Substitutions in a minibinder against a DUF6911 family protein

The binder covered a surface made mostly of β-strands and adjoining loops on a DUF6911 family protein from Pseudomonadota. Small polar side chains lay among hydrophobic patches and several acidic residues, and the 69-residue minibinder met them mainly with helices 1 and 3. All structures and binding effects were predicted by computation, and none was measured experimentally.

Target sequence: MKFLLSWVIEDKGGHTYSFNWDFLKNLLINLKNSRGSITLSIIDRETGITSLQTQAENNNYLLTLEDETEDEIDIKSYFNELGEQGQIEILGDYWDKRQVTNDYSMILDMFSQYYLTGDINRDYIK

Starting binder sequence: MRPLTQREQIALISLNRIVQRLIVEDPDVDEDDVVTLVRDYLASRGVTDPDVVAYIVAKMLEFFRLRKQ

Folding the sequences together gives this model.
Amino acid sequence: MKFLLSWVIEDKGGHTYSFNWDFLKNLLINLKNSRGSITLSIIDRETGITSLQTQAENNNYLLTLEDETEDEIDIKSYFNELGEQGQIEILGDYWDKRQVTNDYSMILDMFSQYYLTGDINRDYIK
Amino acid sequence: MRPLTQREQIALISLNRIVQRLIVEDPDVDEDDVVTLVRDYLASRGVTDPDVVAYIVAKMLEFFRLRKQ
């Protein structure tokens, strides 16, 4: 698998094709008390999850993925059907609170799974 | 900005990924290229509210500026 890692944290952005887990983990740690986004993509893949992204502000996290089939590209998101209804602002946009989690450990775990295997547990992905 | 519709949210998420890829693949890309791409993509996805289009264009330009060295 060939990865592209892209980020914007506060007022700084970057990308790299060459990184290890510790580098990615440190970006996720830096996002924890900050605002921005981290995107991990598998760029030599034609089907399956081609990218995983988190967008964050004030320890509220969105998690989205791009799922490609032969016929379509589908955007899927973390969604807790049992969560509180309402809206919350993240990075200037309003989102359904059920799309948003404050569980940093889950976000870290999803990026770890994707980095190691190219897939994630989809129990809460819609 | 009002809450985006689901179609508008999906388009925004997709554009963020498309613009990231464009920045990486074409070091000569400029802001006019980004605006043209964003407007064309939004039209193709049925995102036509002028206030939303202007908002998403501005947001993608801000992202572009932070990502270009």
């Amino acid at each position: 698998m060939k990865f592209l890692l892209s980020w914007v944290i506060e007022d700084k952005g970057g990308h790299t094709y060459s990184f290890n887990w510790d580098f990615l983990k440190n970006l996720l740690i830096n996002l924890k008390n900050s605002r921005g986004s981290i995107t991990l993509s598998i760029i030599d893949r034609e089907t399956g999850i081609t990218s995983l992204q988190t967008q964050a502000e004030n320890n509220n996290y969105l998690l989205t993925l791009e799922d490609e089939t032969e016929d379509e590209i589908d955007i899927k998101s973390y969604f807790n059907e049992l969560g509180e209804q309402g809206q919350i602002e993240i990075l200037g946009d309003y989102w359904d609170k059920r799309q948003v989690t404050n569980d940093y450990s889950m976000i870290l775990d999803m990026f770890s799974q994707y980095y190691l295997t190219g897939d994630i547990n989809r129990d809460y992905i819609k | 900005m009002r809450p985006l519709t689901q179609r508008e949210q999906i388009a925004l998420i997709s554009l963020n990924r498309i613009v990231q890829r464009l920045i990486v693949e074409d070091p000569d890309v400029d802001e006019d290229d980004v605006v043209t791409l964003v407007r064309d993509y939004l039209a193709s996805r049925g995102v036509t509210d002028p206030d939303v289009v202007a908002y998403i264009v501005a947001k993608m330009l801000e992202f572009f500026r932070l990502r270009k060295q």

Each variant was made from, and compared with, the reference, meaning the best design up to that point. All substitutions were in the binder.

1. Q9E/Y55F. Binder Gln9, in helix 1, hydrogen-bonded to the backbone of target Tyr94 and lay against Trp95. Binder Tyr55, in helix 3, hydrogen-bonded to target Asp93 and the Gly92 backbone. Scored against the target, the variant showed a large predicted loss in affinity and was dropped. No reliable pose emerged. Both substitutions removed hydrogen-bond donors, and either could have been responsible.

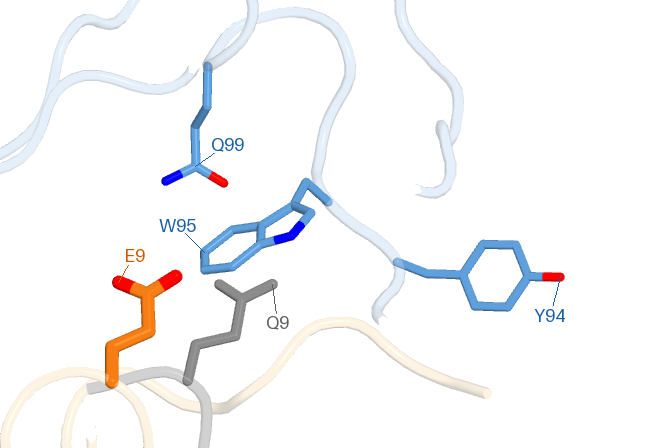
Q9E beside target Tyr94, Trp95 and Gln99, with the old side chain gray, the new one orange and target residues blue. Here and below, any dashes link polar atoms that lie close in one sampled model; the discussion ignores those that don't recur across predictions.

2. L4F/K59R. Binder Leu4, in the opening loop, only grazed target Asp93, whereas binder Lys59 formed a salt bridge with it and hydrogen-bonded to the target Leu91 backbone. After L4F/K59R, the binder was predicted to bind far more loosely, and the reference stood. The complex could not be modelled with confidence. Arginine kept the charge, so its broader shape, or the bulk of phenylalanine, may have been the obstacle.

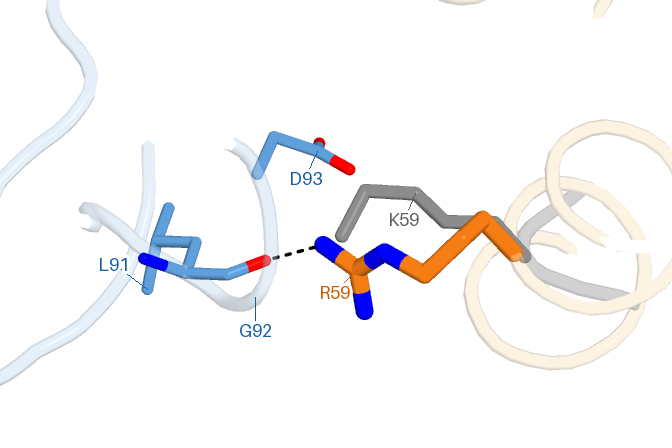
K59R beside target Leu91, Gly92 and Asp93.

3. R17Q/Y55L. Binder Arg17, in helix 1, hydrogen-bonded to target Ser51 and Thr64 and touched Gln53 and Glu66, while binder Tyr55 held target Gly92 and Asp93. Predicted binding under R17Q/Y55L was severely impaired, and the pair was discarded. The binder found no dependable placement. Leucine could not replace the tyrosine's hydrogen bonds, a plausible cause, although losing the arginine may have contributed.

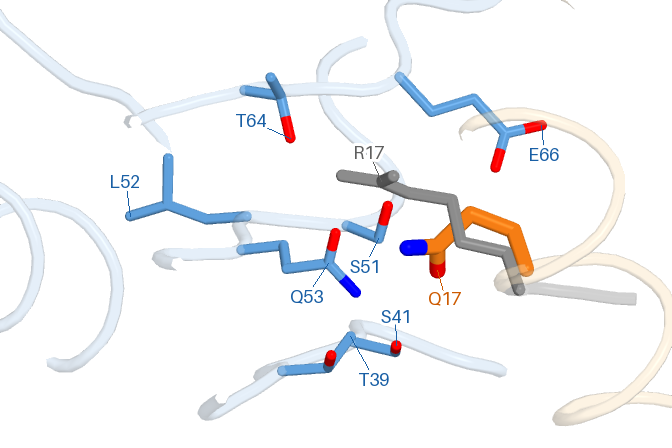
R17Q among target Ser51, Gln53, Thr64 and Glu66.

4. I10K/V24A. Near opposite ends of helix 1, binder Ile10 rested on target Ile75, and binder Val24 on target Leu4, His15 and Tyr17. The variant showed a large computed gain in affinity and became the reference. Lys10 kept the Ile75 contact and added a salt bridge to target Asp74, while Ala24 kept all three of valine's partners. Binder Arg21 also gained a hydrogen bond to the target Ile43 backbone. Lysine probably suited its site by offering both a hydrocarbon stem and a charged tip, though it was not tested alone.

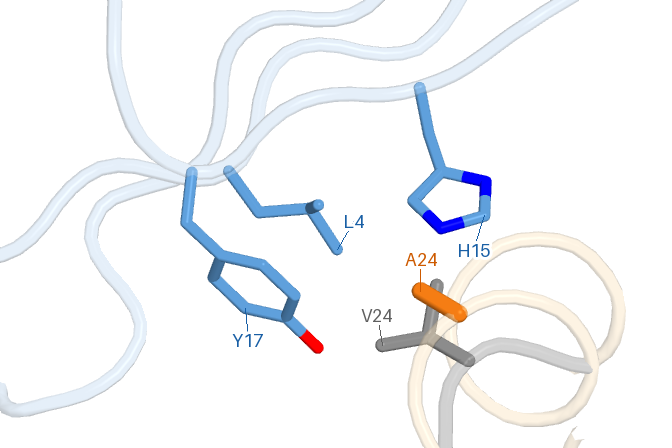
V24A beside target Leu4, His15 and Tyr17.

5. R21E/A24V. Binder Arg21 touched target Ile43 and bonded to its backbone, and binder Ala24 sat against target Leu4, His15 and Tyr17. After R21E/A24V, the binder was expected to bind about as before, so the reference stayed. Glu21 only brushed target Leu4 and Ser41, and Val24 had the same partners as alanine. The tolerated return of valine suggested that Lys10 had mattered more in variant 4.

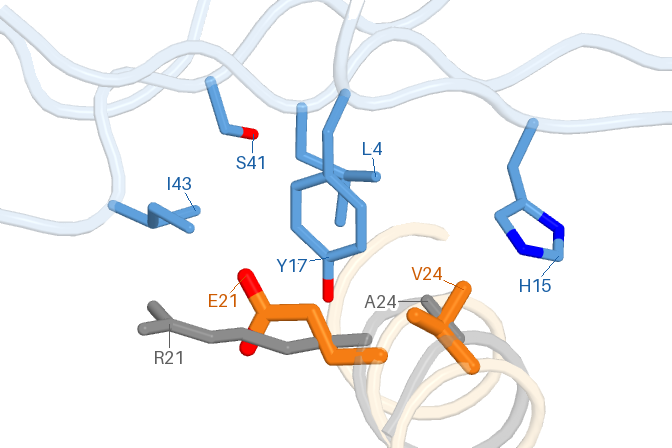
A24V and R21E with target Leu4, His15, Tyr17, Ser41 and Ile43.

6. E25Q/K59I. Binder Glu25 made marginal contact with target Tyr17, while binder Lys59 engaged target Asp93 and the Leu91 backbone. Modelled binding under E25Q/K59I was greatly impaired, and neither substitution was kept. No trustworthy pose was obtained. Isoleucine could supply neither the salt bridge nor the side-chain hydrogen bond, making position 59 the likelier source of the loss.

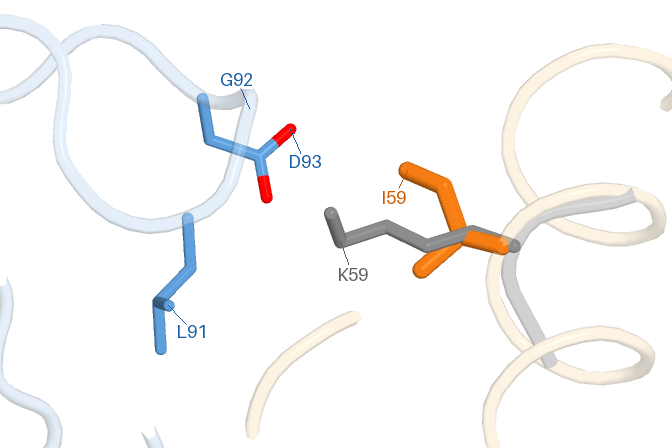
K59I, laid onto the earlier design's pose, beside target Leu91, Gly92 and Asp93.

7. R21D/I23N. Binder Arg21 contacted target Ile43, and binder Ile23 just reached target His15. Against the target, the variant showed essentially no predicted change in affinity and was set aside. Asp21 lay against target Leu4, and Asn23 remained peripheral. A second acidic replacement at position 21 implied that the arginine's bond to the target backbone was dispensable.

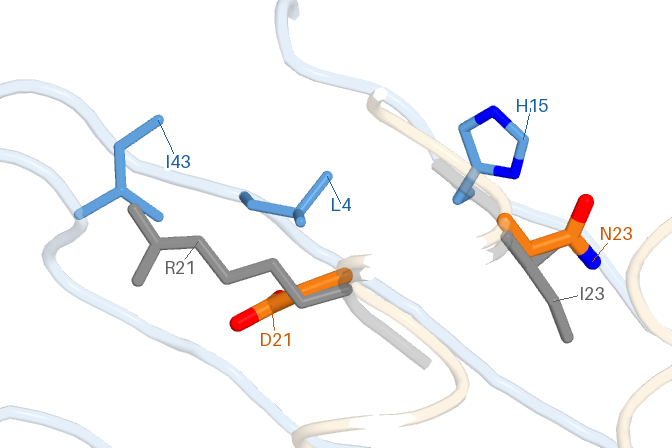
R21D and I23N with target Leu4, His15 and Ile43.

8. P3G/Y55I. Binder Pro3 nestled against target Gln87 and Tyr94, and binder Tyr55 bonded to target Gly92 and Asp93. After P3G/Y55I, the binder was predicted to bind much more loosely, and the reference was retained. Neither new residue held a persistent contact, and binder Lys59 lost its bond to target Leu91. The hold on this target loop had probably weakened, and glycine may also have loosened the binder's opening segment.

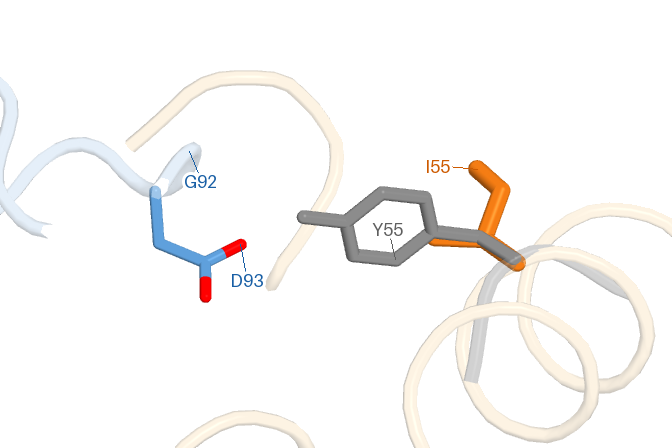
Y55I beside target Gly92 and Asp93.

9. Q20N/Y55H. Binder Gln20 touched target Ser6 and hydrogen-bonded to Thr39, while binder Tyr55 bonded to target Gly92 and Asp93. Predicted binding under Q20N/Y55H was improved, and this became the reference. The shorter Asn20 still touched Ser6 and bonded to Thr39. His55 kept the Asp93 hydrogen bond without the one to Gly92. Binder Arg17 traded its bonds to target Ser51 and the Thr64 backbone for a salt bridge with Glu66. Smaller polar side chains may have let the helices settle better, but the two effects could not be separated.

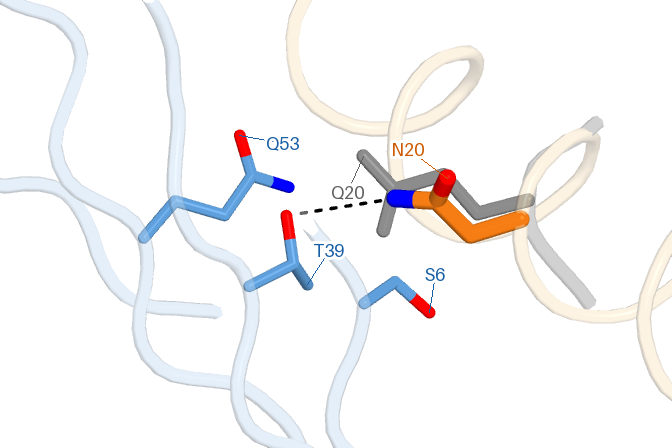
Q20N beside target Ser6, Thr39 and Gln53.

10. L4Y/K10M. Binder Leu4 skimmed target Asp93, and binder Lys10 paired with target Asp74 while lying along Ile75. The variant showed a computed loss in affinity and was not carried forward. Tyr4 gained a hydrogen bond to Asp93, but Met10 kept only the Ile75 contact, and binder Gln9 lost its bond to target Tyr94. Either the missing charge or a disturbance from the tyrosine could have explained the loss.

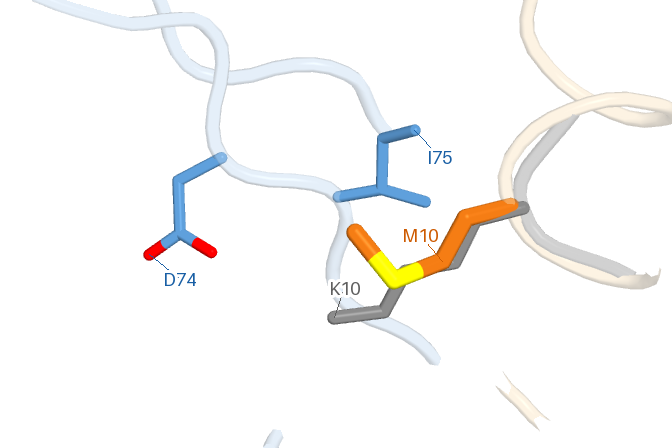
K10M beside target Asp74 and Ile75.

11. I13V/F63R. Binder Ile13 packed among target Thr64, Ile75 and Trp95, and binder Phe63, in helix 3, covered target Val8. After I13V/F63R, the binder was expected to bind much as before, leaving the reference unchanged. Val13 no longer reached Trp95, and Arg63 exchanged the Val8 contact for a hydrogen bond to target Ser37. The effects may both have been small, or may have cancelled.

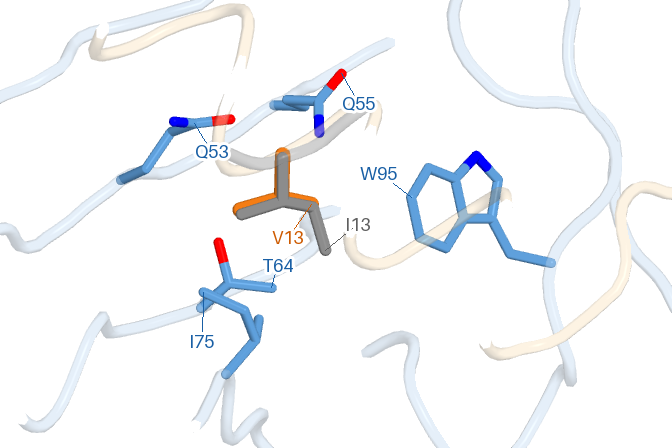
I13V among target Gln53, Thr64, Ile75 and Trp95.

12. I23V/F63R/R67L. Binder Ile23 grazed target His15, and binder Phe63 touched target Val8. Binder Arg67 lay across target Val8 and Gly13 to His15, hydrogen-bonding to Gly14 and His15. Modelled binding was improved, and all three substitutions entered the reference. Val23 stayed marginal, Arg63 both touched Val8 and bonded to target Ser37, and Leu67 covered Val8, Gly13 and Gly14. Binder Leu66 gained a backbone-to-backbone hydrogen bond with target Gly13, although binder Lys10 lost its salt bridge. Leucine at 67 perhaps let helix 3 approach the exposed glycine backbone, but no substitution was isolated.

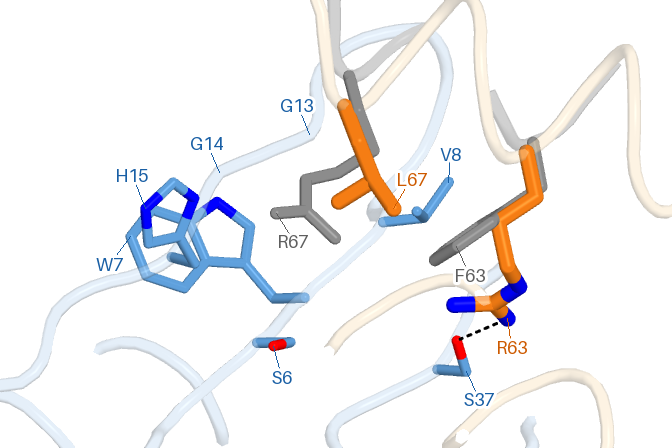
R67L and F63R with target Val8, Gly13, Gly14, His15 and Ser37.

13. R21E/R63K. Binder Arg21 touched target Leu4 and Ile43, and binder Arg63 engaged target Val8 and Ser37. Scored against the target, the variant gave no appreciable change in predicted affinity and was not adopted. Both new side chains made only glancing contacts, suggesting that neither arginine was essential.

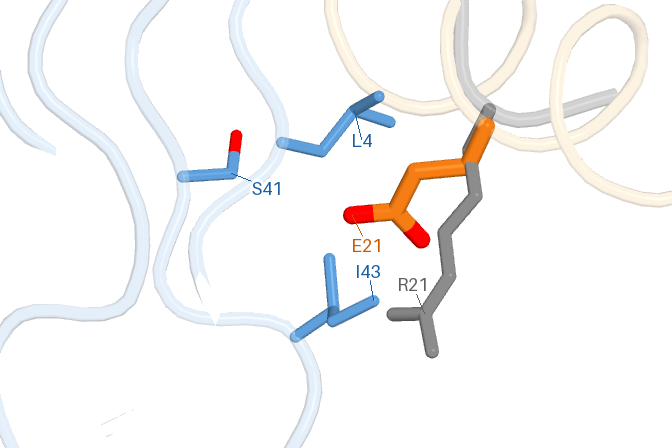
R21E beside target Leu4, Ser41 and Ile43.

14. N16S/L66Y. Binder Asn16 hydrogen-bonded to target Gln53, while binder Leu66 touched target Val8 and Asp11 and bonded to Gly13. After N16S/L66Y, the binder was predicted to bind about as tightly, and the reference held. Ser16 kept the Gln53 bond, and Tyr66 reproduced leucine's contacts. The Gly13 bond used only backbone atoms, which probably helped it survive the change of side chain.

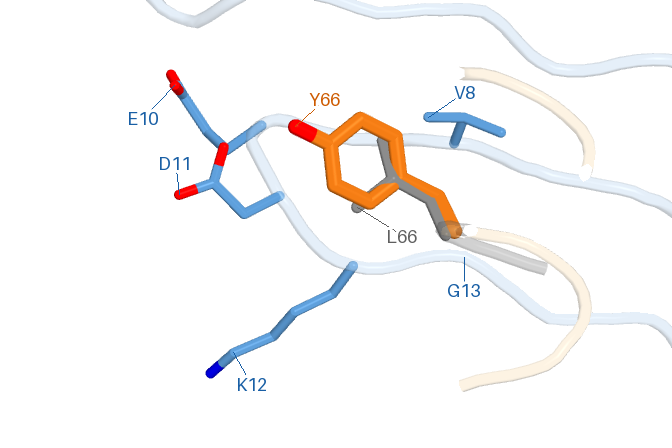
L66Y beside target Val8, Asp11 and Gly13.

15. V23I/H55F. Binder Val23 lightly touched target His15, and binder His55 hydrogen-bonded to target Asp93. Computed binding under V23I/H55F was impaired, and the pair was dropped. Ile23 remained marginal. Phe55 lay against Asp93 without bonding to it, and binder Lys59 lost its salt bridge to the same residue. An aromatic ring alone seemed insufficient at position 55, consistent with the earlier nonpolar replacements.

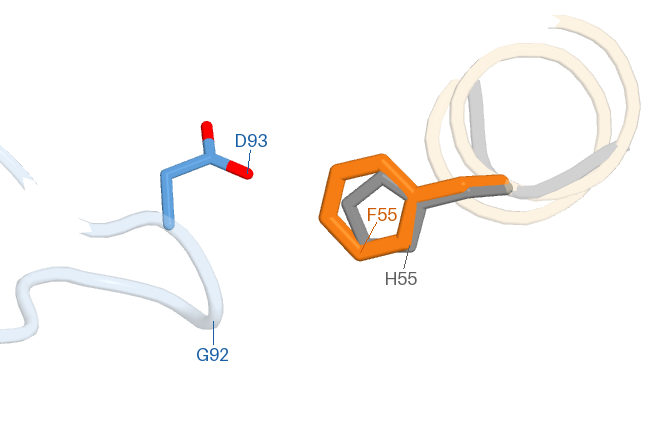
H55F beside target Gly92 and Asp93.

16. Q9I/A24L. Binder Gln9 bonded to the target Tyr94 backbone and touched Trp95, and binder Ala24 faced target Leu4, His15 and Tyr17. The variant showed a predicted loss in affinity and was discarded. Ile9 kept the Trp95 contact without the hydrogen bond, and Leu24 kept alanine's partners. Binder Ile13 and Asn16 each lost a contact with target Gln53. The missing bond, or a shift of helix 1 to accommodate leucine, may have been the cause.

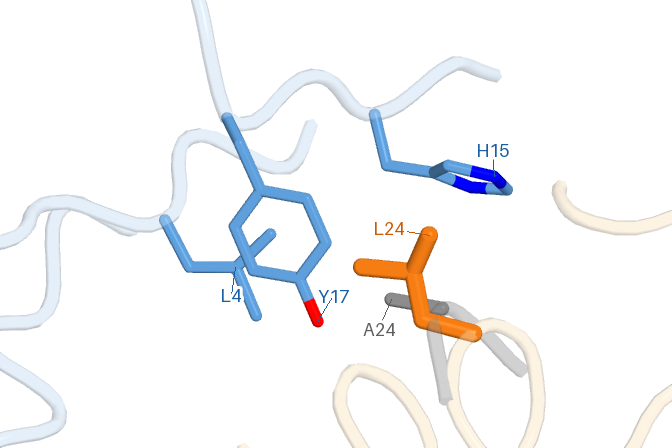
A24L beside target Leu4, His15 and Tyr17.

17. E25D/Q69H. Binder Glu25 scarcely reached target Tyr17, and the binder's terminal Gln69 hydrogen-bonded to the target Asp11 backbone. After E25D/Q69H, the binder was expected to bind roughly as before, so neither was retained. Asp25 gained a hydrogen bond to Tyr17, while His69 had no lasting contact. These peripheral bonds either offset each other or, perhaps, counted for little.

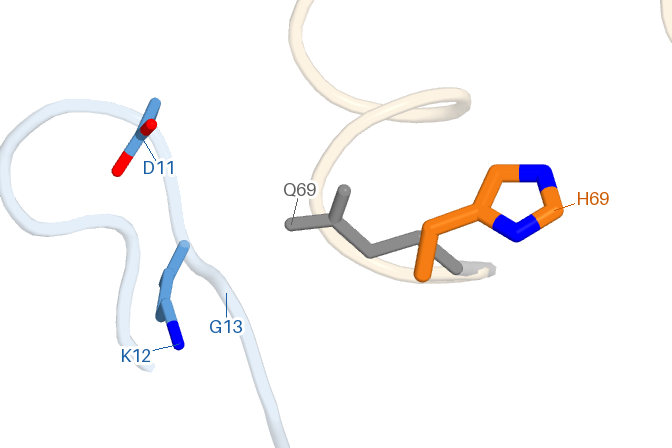
Q69H near target Asp11, Lys12 and Gly13.

18. P3M/R17H. Binder Pro3 touched target Gln87 and Tyr94, and binder Arg17 lay on target Ser51 and paired with Glu66. Predicted binding under P3M/R17H was preserved, and the reference stayed. Met3 reached additionally to target Trp95 and Asp96. His17 hydrogen-bonded to Ser51 and touched target Gln53 and Glu66 without a salt bridge. The new contacts may have balanced the hydrogen bonds that neighboring binder residues lost to Gln53 and Glu66.

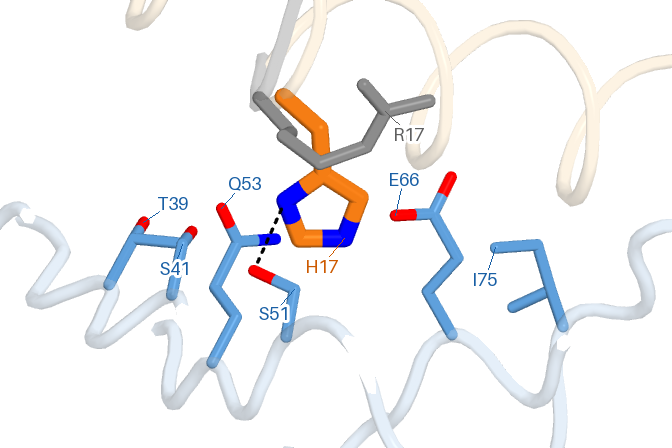
R17H among target Ser51, Gln53 and Glu66.

19. R21D/K68M. Binder Arg21 contacted target Leu4 and Ile43, whereas binder Lys68 had no consistent partner on the target. The variant showed about the same computed affinity and was not adopted. Asp21 only brushed Leu4, and Met68 stayed off the interface. The salt bridge from binder Lys10 to target Asp74 returned without evident benefit, as in variants 14 and 18, suggesting that it was not decisive by itself.

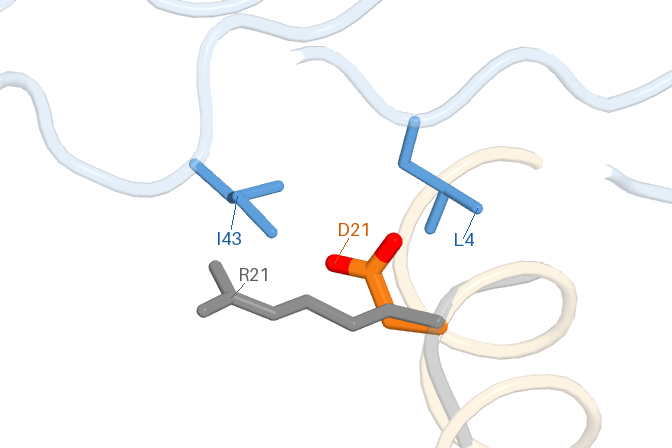
R21D beside target Leu4 and Ile43.

The best design overall was variant 12, which carried I10K/Q20N/I23V/V24A/Y55H/F63R/R67L. It was predicted to bind far better than the starting design, with a confidently modelled interface.

Final binder sequence: MRPLTQREQKALISLNRIVNRLVAEDPDVDEDDVVTLVRDYLASRGVTDPDVVAHIVAKMLERFRLLKQ

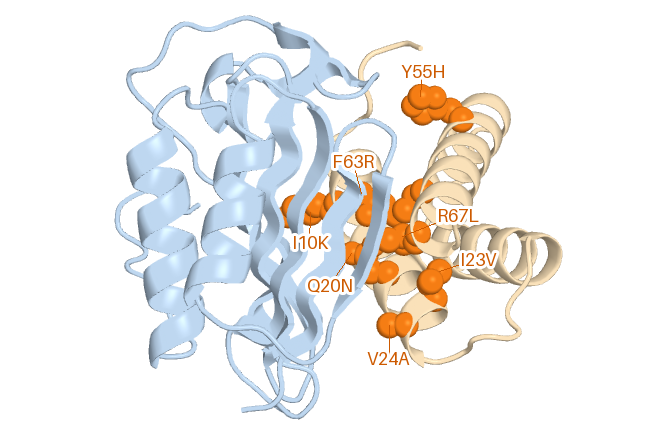
The whole final complex, with the target pale blue, the binder pale orange and side chains that differ from the start as orange spheres.

Since substitutions always came in groups, the preferences at single positions remained inferences. The predictions most consistently favored a polar grip on target Leu91 to Asp93, with a hydrogen-bonding ring at binder position 55 (histidine in the best design, or tyrosine) and lysine at 59. Along binder helix 1, they favored glutamine at 9 for the target Tyr94 backbone, lysine at 10 beside target Asp74 and Ile75, and a branched hydrophobic residue at 13. Polar side chains at binder positions 16, 17 and 20 suited target Gln53, Glu66 and Thr39, and alanine or valine sufficed at 24. At the end of helix 3, the favored arrangement had binder Leu67 over target Val8 and the glycines, a backbone bond from position 66, and arginine or lysine at 63. Binder positions 21, 23, 68 and 69 tolerated change.

The predictions argued against a nonpolar residue at binder position 55 and against replacing Lys59, even with arginine. Less certainly, they also disfavored replacing binder Gln9 or Lys10, an aromatic residue at 4, and leucine at 24.